Mutating an antibody Fv against an archaeal HEPN domain-containing protein

Our target is a HEPN domain-containing protein from Archaea, with this sequence: MKSKEKVDLFFERAENFLKGAQERFQDSDWDLTCFMAEQSAQLYLKAIILEKTGDFPKTHSIKELFSTLYNITKNERFKYNRQKLRFLEAAYFNARYFTISYDEKDAEDALKIVNEVKKLVGSIRSDKKKK

Our starting binder is an antibody Fv, made of a VH and a VL chain: VH: QVQLVQSGAEVKKPGSSVKVSCKASGGTFLRYVIHWVRQAPGQGLEWMGEIFPIIDDTDYNQRFKGRVTITADESTSTAYMELSSLRSEDTAVYYCARFSKGRGIFGIDIWGQGTLVTVSS VL: DIVMTQTPLSLSVTPGQPASISCRSSQSSSGLKLDDSLHWYLQKPGQSPQLLIYEISNRASGVPDRFSGSGSGTDFTLKISRVEAEDVGVYYCMQTSKDQDTFGQGTKLEIK

Co-folded model of the target and the binder:
């Protein structure tokens, strides 16, 4: 079972990006905080989809990943505010193109959103299932 | 200061189309979600749809059933809303508006001046 | 689809008196971030709408502290502690969801 090892690896990388985002926030690197928060959220979402289905979509769209999780779980919590997901997702594109200069409030919002994603994903993980 | 300046009032016949423009003065709206909201005479606000150009993403109110098309032109900092197969019920003031992101705000905060579209025979 | 119901639809207030406007959503989101996606707008006579309160209770820049918002779940309230002449207009609530924005029908505030 290669899929379980991949799931664990994806969650570990998601945690590492979240810790990195928190460290960049303490360094007042708002742009990198937002970027690492986006990467963390994307990995949490892909990890839980992989855990539930054995595969994951190739998309970078956080909004699409949320829609996929709603369809899999029917959990209303994945009807999340699309504008917050778009805000977070834009940090990925901004890192590539340097089109937006983020400030402290942006970084605070990005960290808040990724922590909410982590909580949502954690609430549906298979830790309660036997073996 | 960013301002959203819309194209002028139009009079249209039923069955035709209208295309309203929304130009950002001050230059950066294409990095933000641009919404379109209409208001019929004496009525409330109705969300029509939106575009987020940086990730090439649009959403539409399904009650318009594909009659609305929203686009953006980064080179001119201008968003467009086209409404086709016009009816008299489409007579309204059409607003563009910018979704604010930053400073902790997640809501529409800047509105254009509105464009009156009158549909009459 | 989400329906946002405002009450009252019209309100006539003596200057200096308080006013209260209710907004109810047809959809409960179990206390998730969808609930927090409720905003209030004021449209003064002859003007475009303007943001008044965002995310239930936060005042937009330049909005006087006599305006306050509260609520949770499906029931939300805008309060004006002391109505002034400049507060005349139509007040709208709006809720943002995963795929749409929905406005309430509006509450017209007038001075007696």
């Amino acid at each position: 079972m290669k899929s379980k090892e991949k799931v664990d690896l994806f969650f570990e990388r998601a945690e590492n990006f979240l810790k990195g985002a928190q460290e960049r926030f303490q360094d007042s690197d708002w742009d990198l905080t937002c970027f690492m928060a986006e990467q963390s959220a994307q990995l949490y979402l892909k990890a839980i989809i992989l855990e539930k289905t054995g595969d994951f979509p190739k998309t970078h769209s956080i909004k699409e990943l949320f829609s996929t999780l709603y369809n899999i779980t029917k959990n209303e919590r994945f009807k999340y505010n699309r504008q917050k997901l778009r805000f977070l997702e834009a940090a990925y594109f901004n890192a590539r193109y340097f089109t937006i200069s983020y400030d402290e409030k942006d970084a605070e919002d990005a960290l808040k959103i990724v922590n909410e994603v982590k909580k949502l994903v954690g609430s549906i993980r298979s830790d309660k299932k036997k073996k | 200061q960013v301002q959203l300046v819309q194209s002028g009032a139009e009079v249209k016949k039923p069955g035709s189309s209208v295309k309203v423009s929304c130009k950002a003065s001050g230059g950066t709206f294409l990095r933000y979600v641009i919404h379109w909201v209409r208001q019929a005479p004496g009525q409330g606000l109705e969300w029509m749809g939106e575009i987020f150009p940086i990730i090439d993403d649009t959403d539409y109110n399904q009650r318009f059933k594909g009659r609305v098309t929203i686009t953006a032109d980064e080179s001119t900092s201008t968003a467009y809303m086209e409404l086709s197969s016009l009816r008299s019920e489409d007579t309204a003031v059409y607003y563009c508006a910018r979704f604010s992101k930053g400073r902790g705000i997640f809501g529409i905060d800047i509105w254009g001046q509105g464009t009156l579209v009158t549909v009459s025979s | 689809d989400i329906v946002m119901t405002q009450t009252p639809l019209s309100l006539s207030v003596t200057p200096g008196q308080p006013a209260s406007i209710s907004c109810r959503s047809s959809q409960s989101s179990s206390g998730l971030k969808l609930d927090d996606s409720l905003h209030w707008y004021l449209q003064k006579p002859g003007q475009s709408p303007q943001l008044l309160i965002y995310e239930i209770s936060n005042r937009a820049s330049g909005v006087p502290d006599r305006f306050s918002g509260s609520g949770s779940g499906t029931d939300f309230t805008l309060k004006i502690s002391r109505v002034e002449a400049e507060d005349v207009g139509v007040y709208y609530c709006m809720q943002t969801s995963k795929d749409q924005d929905t406005f309430g029908q509006g509450t017209k505030l007038e001075i007696k």

The site is largely helical, with loops at its edges. The target's K63, R82 and R86 form a basic patch, met by VH E50, VH D57, VH D59 and VL D101. Its F87, A90 and F93 offer a hydrophobic surface to the heavy-chain loops, and CDR-H3 also reaches the polar Q83 and the acidic D103 and D109.

All structures here are modeled, and every effect on binding is a computed estimate that no experiment has tested. Numbering runs sequentially along each chain, without an antibody scheme. Binder residues carry VH or VL, and residues with no chain label belong to the target. Each mutant is built on, and compared with, the best design so far, which we call the template.

1. We begin in CDR-H3 with VH F106Y, which is predicted to be neutral. The phenylalanine rests against K84, F87 and D109. The tyrosine, with its added hydroxyl, hydrogen-bonds to D109 and lies against K105, while VH R103 and VH I105 take up contact with F87. The exchange appears to come out even, and we keep the starting design.

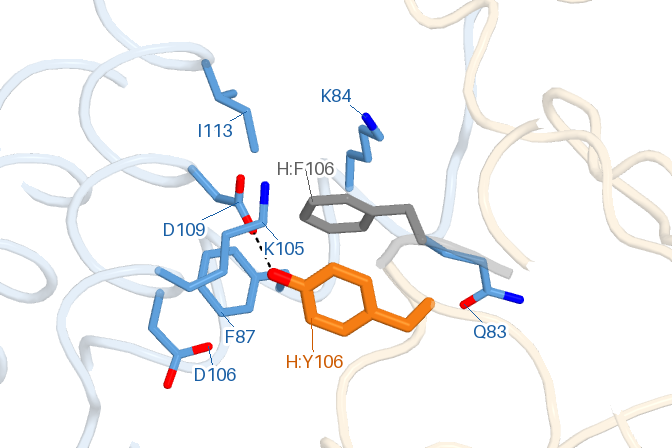
VH F106Y, with the old side chain in gray, the new one in orange, and target residues including K84, F87, K105 and D109 in blue. In every panel, a dashed line is a polar contact in that particular model; the discussion ignores those that don't recur across predictions.

2. VH F106Y + VL K33I pairs that tyrosine with a CDR-L1 mutation, and by the model it is no more or less likely to bind. This time the tyrosine only grazes D109, giving up the phenylalanine's packing. VL K33 has no stable partner, whereas the isoleucine reaches E116. One change may offset the other, and neither is retained.

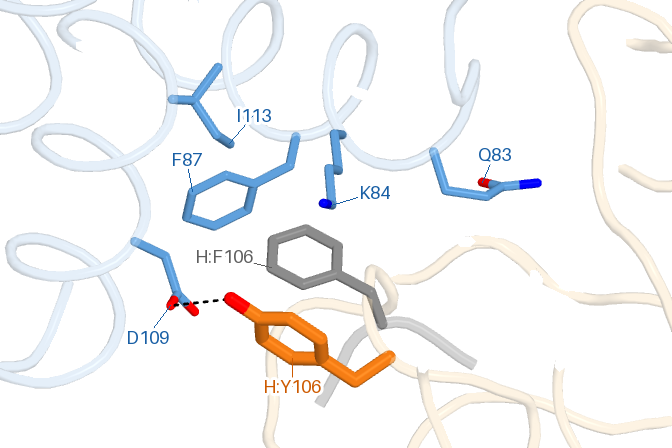
VH F106Y beside the target's Q83, K84, F87, D109 and I113.

3. VH F99L + VL K33R, in CDR-H3 and CDR-L1, brings no predicted change. Leucine sits against Q83 as phenylalanine does, suggesting that this contact needs no aromatic ring. The arginine, unlike the unengaged lysine, lies along K79 and Y80 and hydrogen-bonds to the K79 backbone. VH R31 also bonds to the backbone of S101. Added contacts, then, need not add up to a better design.

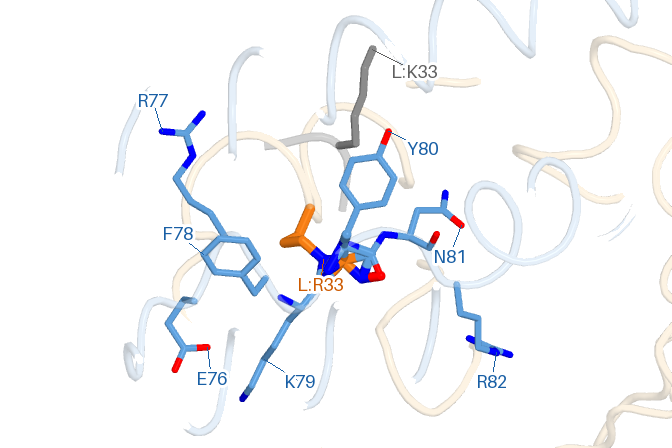
VL K33R with the target stretch from E76 to R82.

4. For VH R103K + VL D99N, in CDR-H3 and CDR-L3, the prediction is neutral. The arginine's salt bridge to D103 gives way to a lysine resting against K105. At VL 99, aspartate and asparagine alike only brush R82. The D103 bridge seems dispensable in this setting, and the template stands.

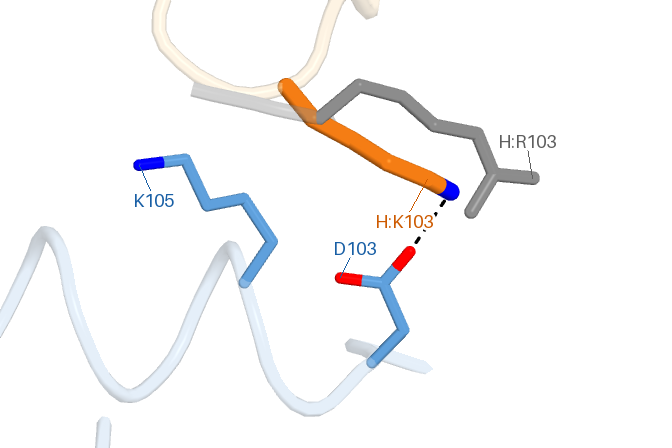
VH R103K near the target's D103 and K105.

5. VH E50I + VH D57Q removes two acids from CDR-H2, and the model finds the mutant about as likely to bind as the template. VH E50 forms salt bridges with R82 and R86 and a hydrogen bond with Q83; isoleucine keeps only its packing on R86. VH D57 bridges to K63 and R86, which glutamine hardly reaches, and VH D59 loses K63 too. New hydrogen bonds, including those from VL H39 and VL T96 to Q83, may compensate.

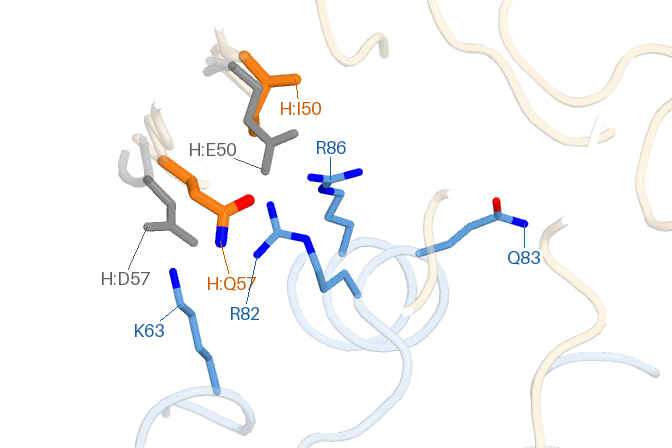
VH E50I + VH D57Q facing the target's K63, R82, Q83 and R86.

6. VH E50Q + VH D59Q, also in CDR-H2, gives a large predicted loss. In the template both acids pair with R82 and R86, and VH D59 pairs with K63 as well. The mutant cannot be placed reliably on the target, so we have no new contacts to read. Amides keep roughly the right shape but lack the charge, which probably matters here. The contrast with mutant 5 points toward VH D59, although no mutant isolates it.

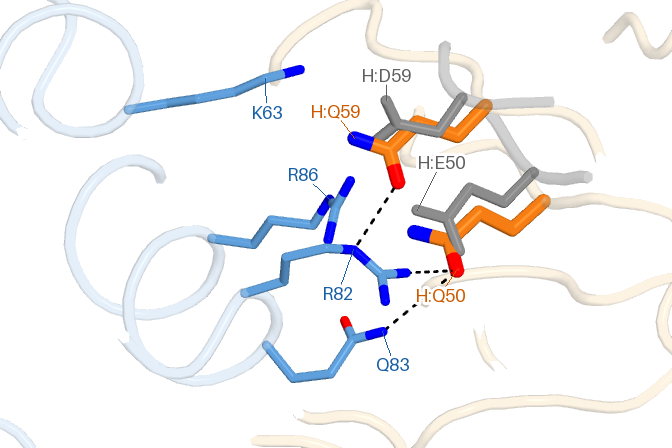
VH E50Q + VH D59Q, shown with the target's K63, R82, Q83 and R86.

7. In CDR-L3, VL S97N + VL D101N is predicted to be neutral. The hydrogen bond from VL 97 to R82 survives, as we might expect of one made by the binder's backbone. VL D101 loses its salt bridge to R82, with asparagine just skimming R82 and Q83. Perhaps the heavy-chain acids already satisfy that arginine. Our template is still the starting design.

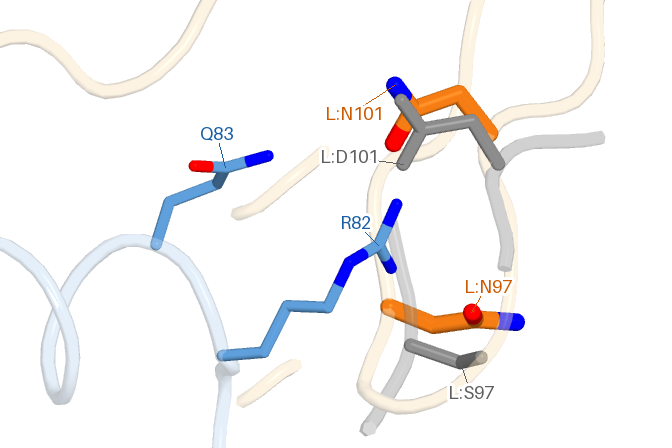
VL S97N + VL D101N next to the target's R82 and Q83.

8. VL K98S, in the same loop, is a predicted gain. Both lysine and serine lie against K79, so the contacts alone do not explain the result. One plausible reading is electrostatic: serine removes a positive charge from beside a target lysine, on the edge of a basic patch. We carry VL K98S forward as the new template.

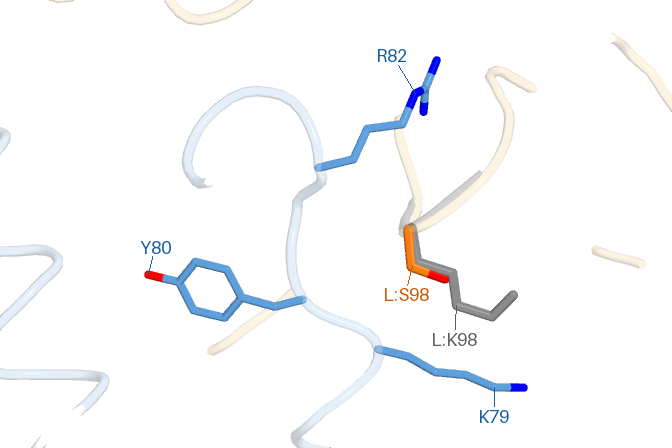
VL K98S alongside the target's K79, Y80 and R82.

9. On this template, VH F106Y is predicted to be deleterious. Here the phenylalanine nestles among Q83, K84, F87 and D109, while the tyrosine keeps only a glancing contact with D109. Lost packing with no hydrogen bond in return is the likely cost, and the mutant is dropped. Notice that the same mutation is neutral in mutant 1: its predicted effect depends on the background.

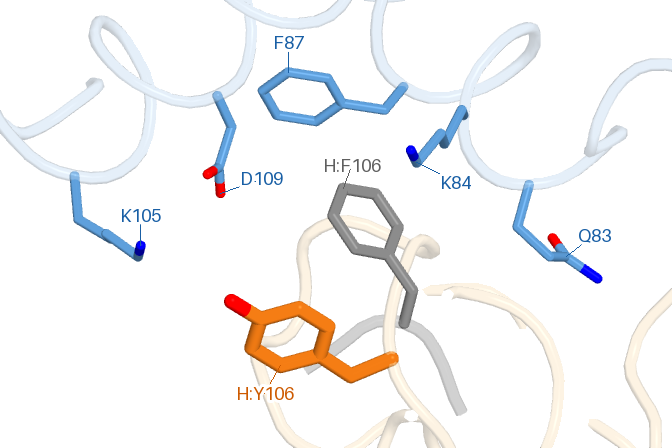
VH F106Y among the target's Q83, K84, F87, K105 and D109.

10. VH E50K reverses a charge in CDR-H2 and, by the model, makes the Fv less likely to bind. Where glutamate pairs with R82 and R86, lysine puts a positive charge close to R86. VH D59 also loses its bridges to K63 and R82, although VL D99 picks up R82 and R86. Since isoleucine is tolerated here in mutant 5, repulsion and the disturbance around it seem a better explanation than the missing acid alone.

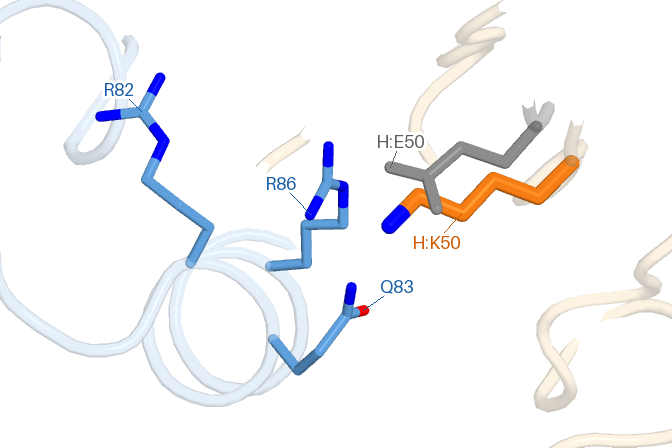
VH E50K opposite the target's R82, Q83 and R86.

11. VH K101I + VH F106Y, both in CDR-H3, is predicted to be beneficial. In the template, the lysine touches F87 and forms salt bridges with D106 and D109; isoleucine instead lays a nonpolar side chain against R86 and F87. The tyrosine gives up F87, keeps Q83 and K84, and hydrogen-bonds to D109, while VH R103 takes over the pairing with D106. Only VH K101I separates this from mutant 9, so it makes the difference when the tyrosine is present, possibly by letting the loop settle differently. Both mutations join the template.

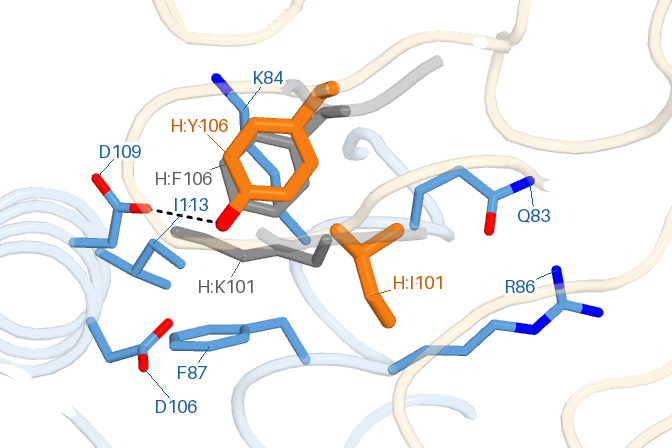
VH K101I + VH F106Y with target residues including Q83, K84, R86, F87, D106 and D109.

12. VH H35N + VL D101Y, in CDR-H1 and CDR-L3, yields neither a predicted gain nor a loss. The histidine's faint contact with Q83 disappears. The tyrosine replaces a salt bridge to R82 with packing on that arginine and hydrogen bonds to R82 and Q83. Meanwhile VH E50 loses its own bond to Q83, so this looks like an even trade, and we leave it behind.

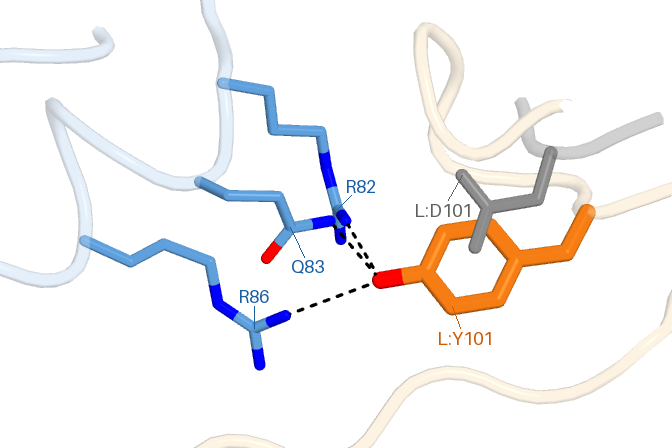
VL D101Y beside the target's R82, Q83 and R86.

13. With VH F52R in CDR-H2, we see a predicted loss. Phenylalanine covers R86 and A90. Arginine stays against R86 and hydrogen-bonds to its backbone, but loses A90. A cation is probably a poor substitute for a nonpolar ring next to a target arginine, and a new contact between VH I54 and F93 does not rescue it.

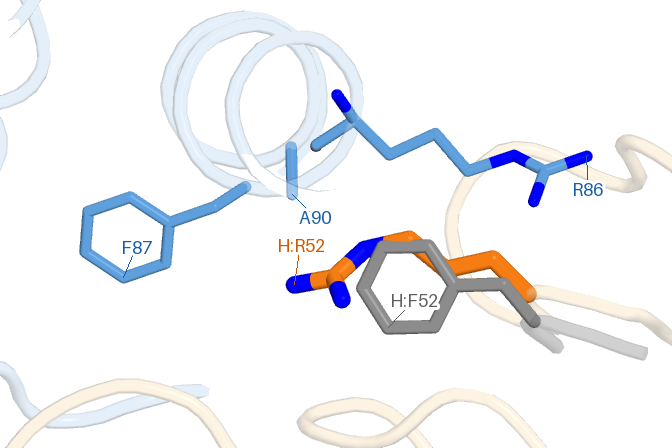
VH F52R against the target's R86, F87 and A90.

14. VH F99E, in CDR-H3, is more likely to bind, by the model. Phenylalanine simply leans on Q83, whereas glutamate keeps that contact and adds a hydrogen bond. VH V33 and VH I101 also close in on Q83. Recall that leucine, which offers only packing, is part of the neutral mutant 3. We can infer that Q83 favors a polar partner, and the nearby basic patch may welcome the charge. VH F99E enters the template.

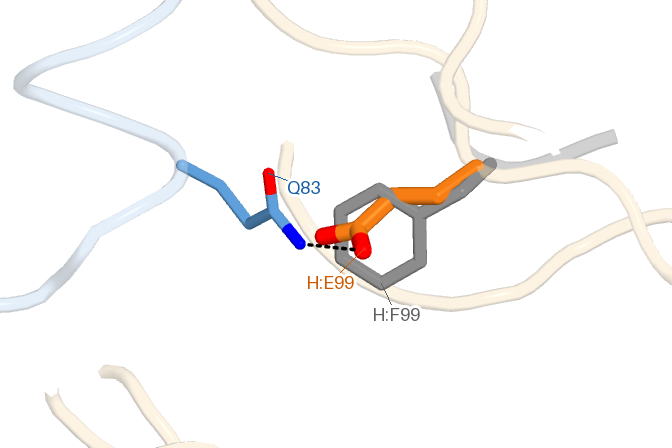
VH F99E and the target's Q83.

15. VH I55R, in CDR-H2, is predicted to be deleterious. Isoleucine spreads across R86, E89, A90 and F93. Arginine gains a salt bridge with E89 and still touches F93, but gives up the remaining packing, and VH I101 comes away from Q83 and R86. An ion pair apparently does not repay the loss of a close hydrophobic fit, so isoleucine stays.

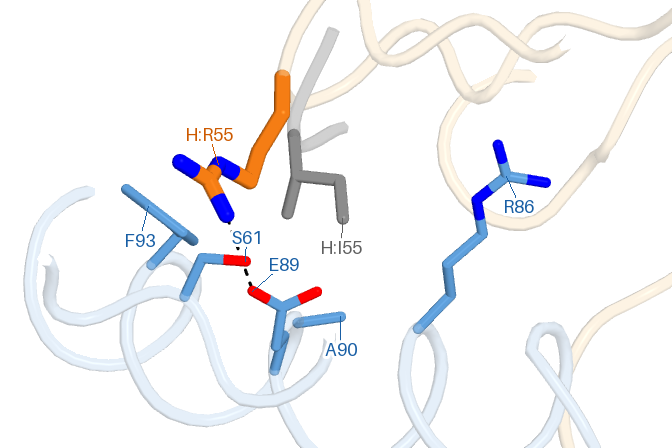
VH I55R with the target's S61, R86, E89, A90 and F93.

16. VL S28N, in CDR-L1, leaves predicted binding essentially unchanged. Neither serine nor asparagine makes a lasting contact with the target. That fits a mild polar substitution outside the interface, and the template is kept.

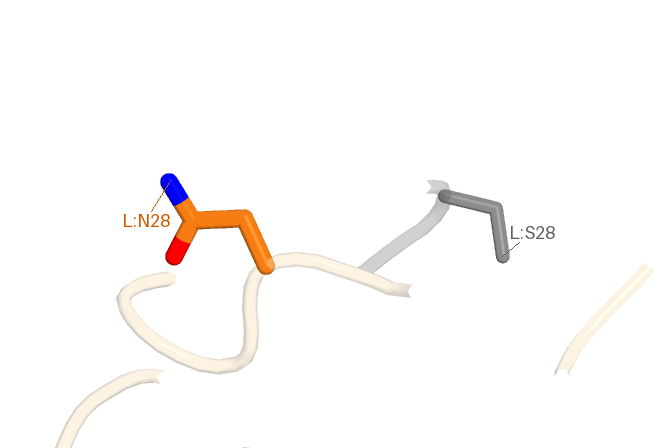
VL S28N, with the old binder laid onto the new pose and no target residue near enough to draw.

17. VL L32V, also in CDR-L1, comes out neutral in the prediction. Leucine only just reaches E76, while the shorter valine rests on K79. VL D36 also comes near E116, an acid beside an acid. These changes at the rim may cancel or may simply matter little, and the mutation is not adopted.

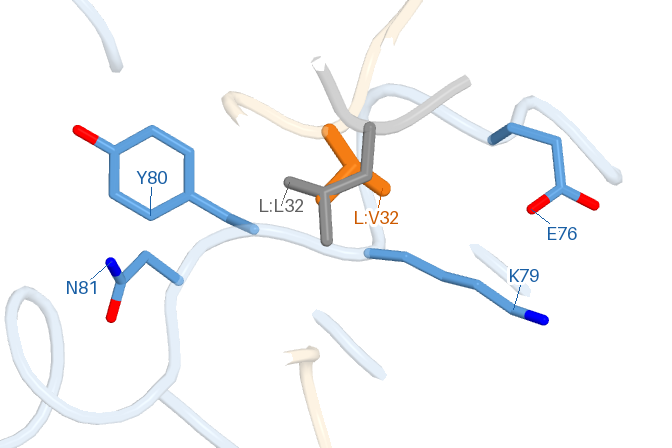
VL L32V near the target's E76, K79, Y80 and N81.

The best design overall is mutant 14, which carries VH F99E + VH K101I + VH F106Y + VL K98S. By the model, it is far more likely to bind than the starting Fv, and its interface is predicted with confidence.

Here is its sequence: VH: QVQLVQSGAEVKKPGSSVKVSCKASGGTFLRYVIHWVRQAPGQGLEWMGEIFPIIDDTDYNQRFKGRVTITADESTSTAYMELSSLRSEDTAVYYCARESIGRGIYGIDIWGQGTLVTVSS VL: DIVMTQTPLSLSVTPGQPASISCRSSQSSSGLKLDDSLHWYLQKPGQSPQLLIYEISNRASGVPDRFSGSGSGTDFTLKISRVEAEDVGVYYCMQTSSDQDTFGQGTKLEIK

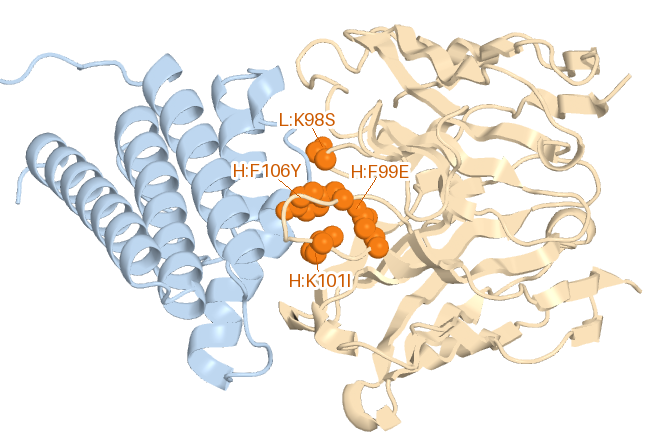
The whole final complex, with the target in pale blue, the binder in pale orange, and the side chains that differ from the start as orange spheres.

So what does this target want from a binder? The predictions favor an acidic surface opposite K63, R82 and R86, supplied by VH E50, VH D57 and VH D59 with support from VL D101. Some of that charge can be spared, but neutralizing VH 50 and VH 59 together gives the largest predicted loss. Alongside the acids, they favor hydrophobic side chains at VH 52 and VH 55, covering the helix from R86 to F93.

In CDR-H3, the predictions favor glutamate at VH 99 as a hydrogen-bond partner for Q83. They also favor isoleucine at VH 101, against R86 and F87, combined with tyrosine at VH 106 reaching D109; the tyrosine alone brings no predicted benefit. At VL 98, beside K79, a small uncharged serine is preferred to lysine, while the mutants involving CDR-L1 make little difference.

The main thing to avoid is new positive charge near R86. Lysine at VH 50 and arginine at VH 52 or VH 55 are each predicted to be deleterious, even where the new side chain finds a hydrogen bond or salt bridge of its own.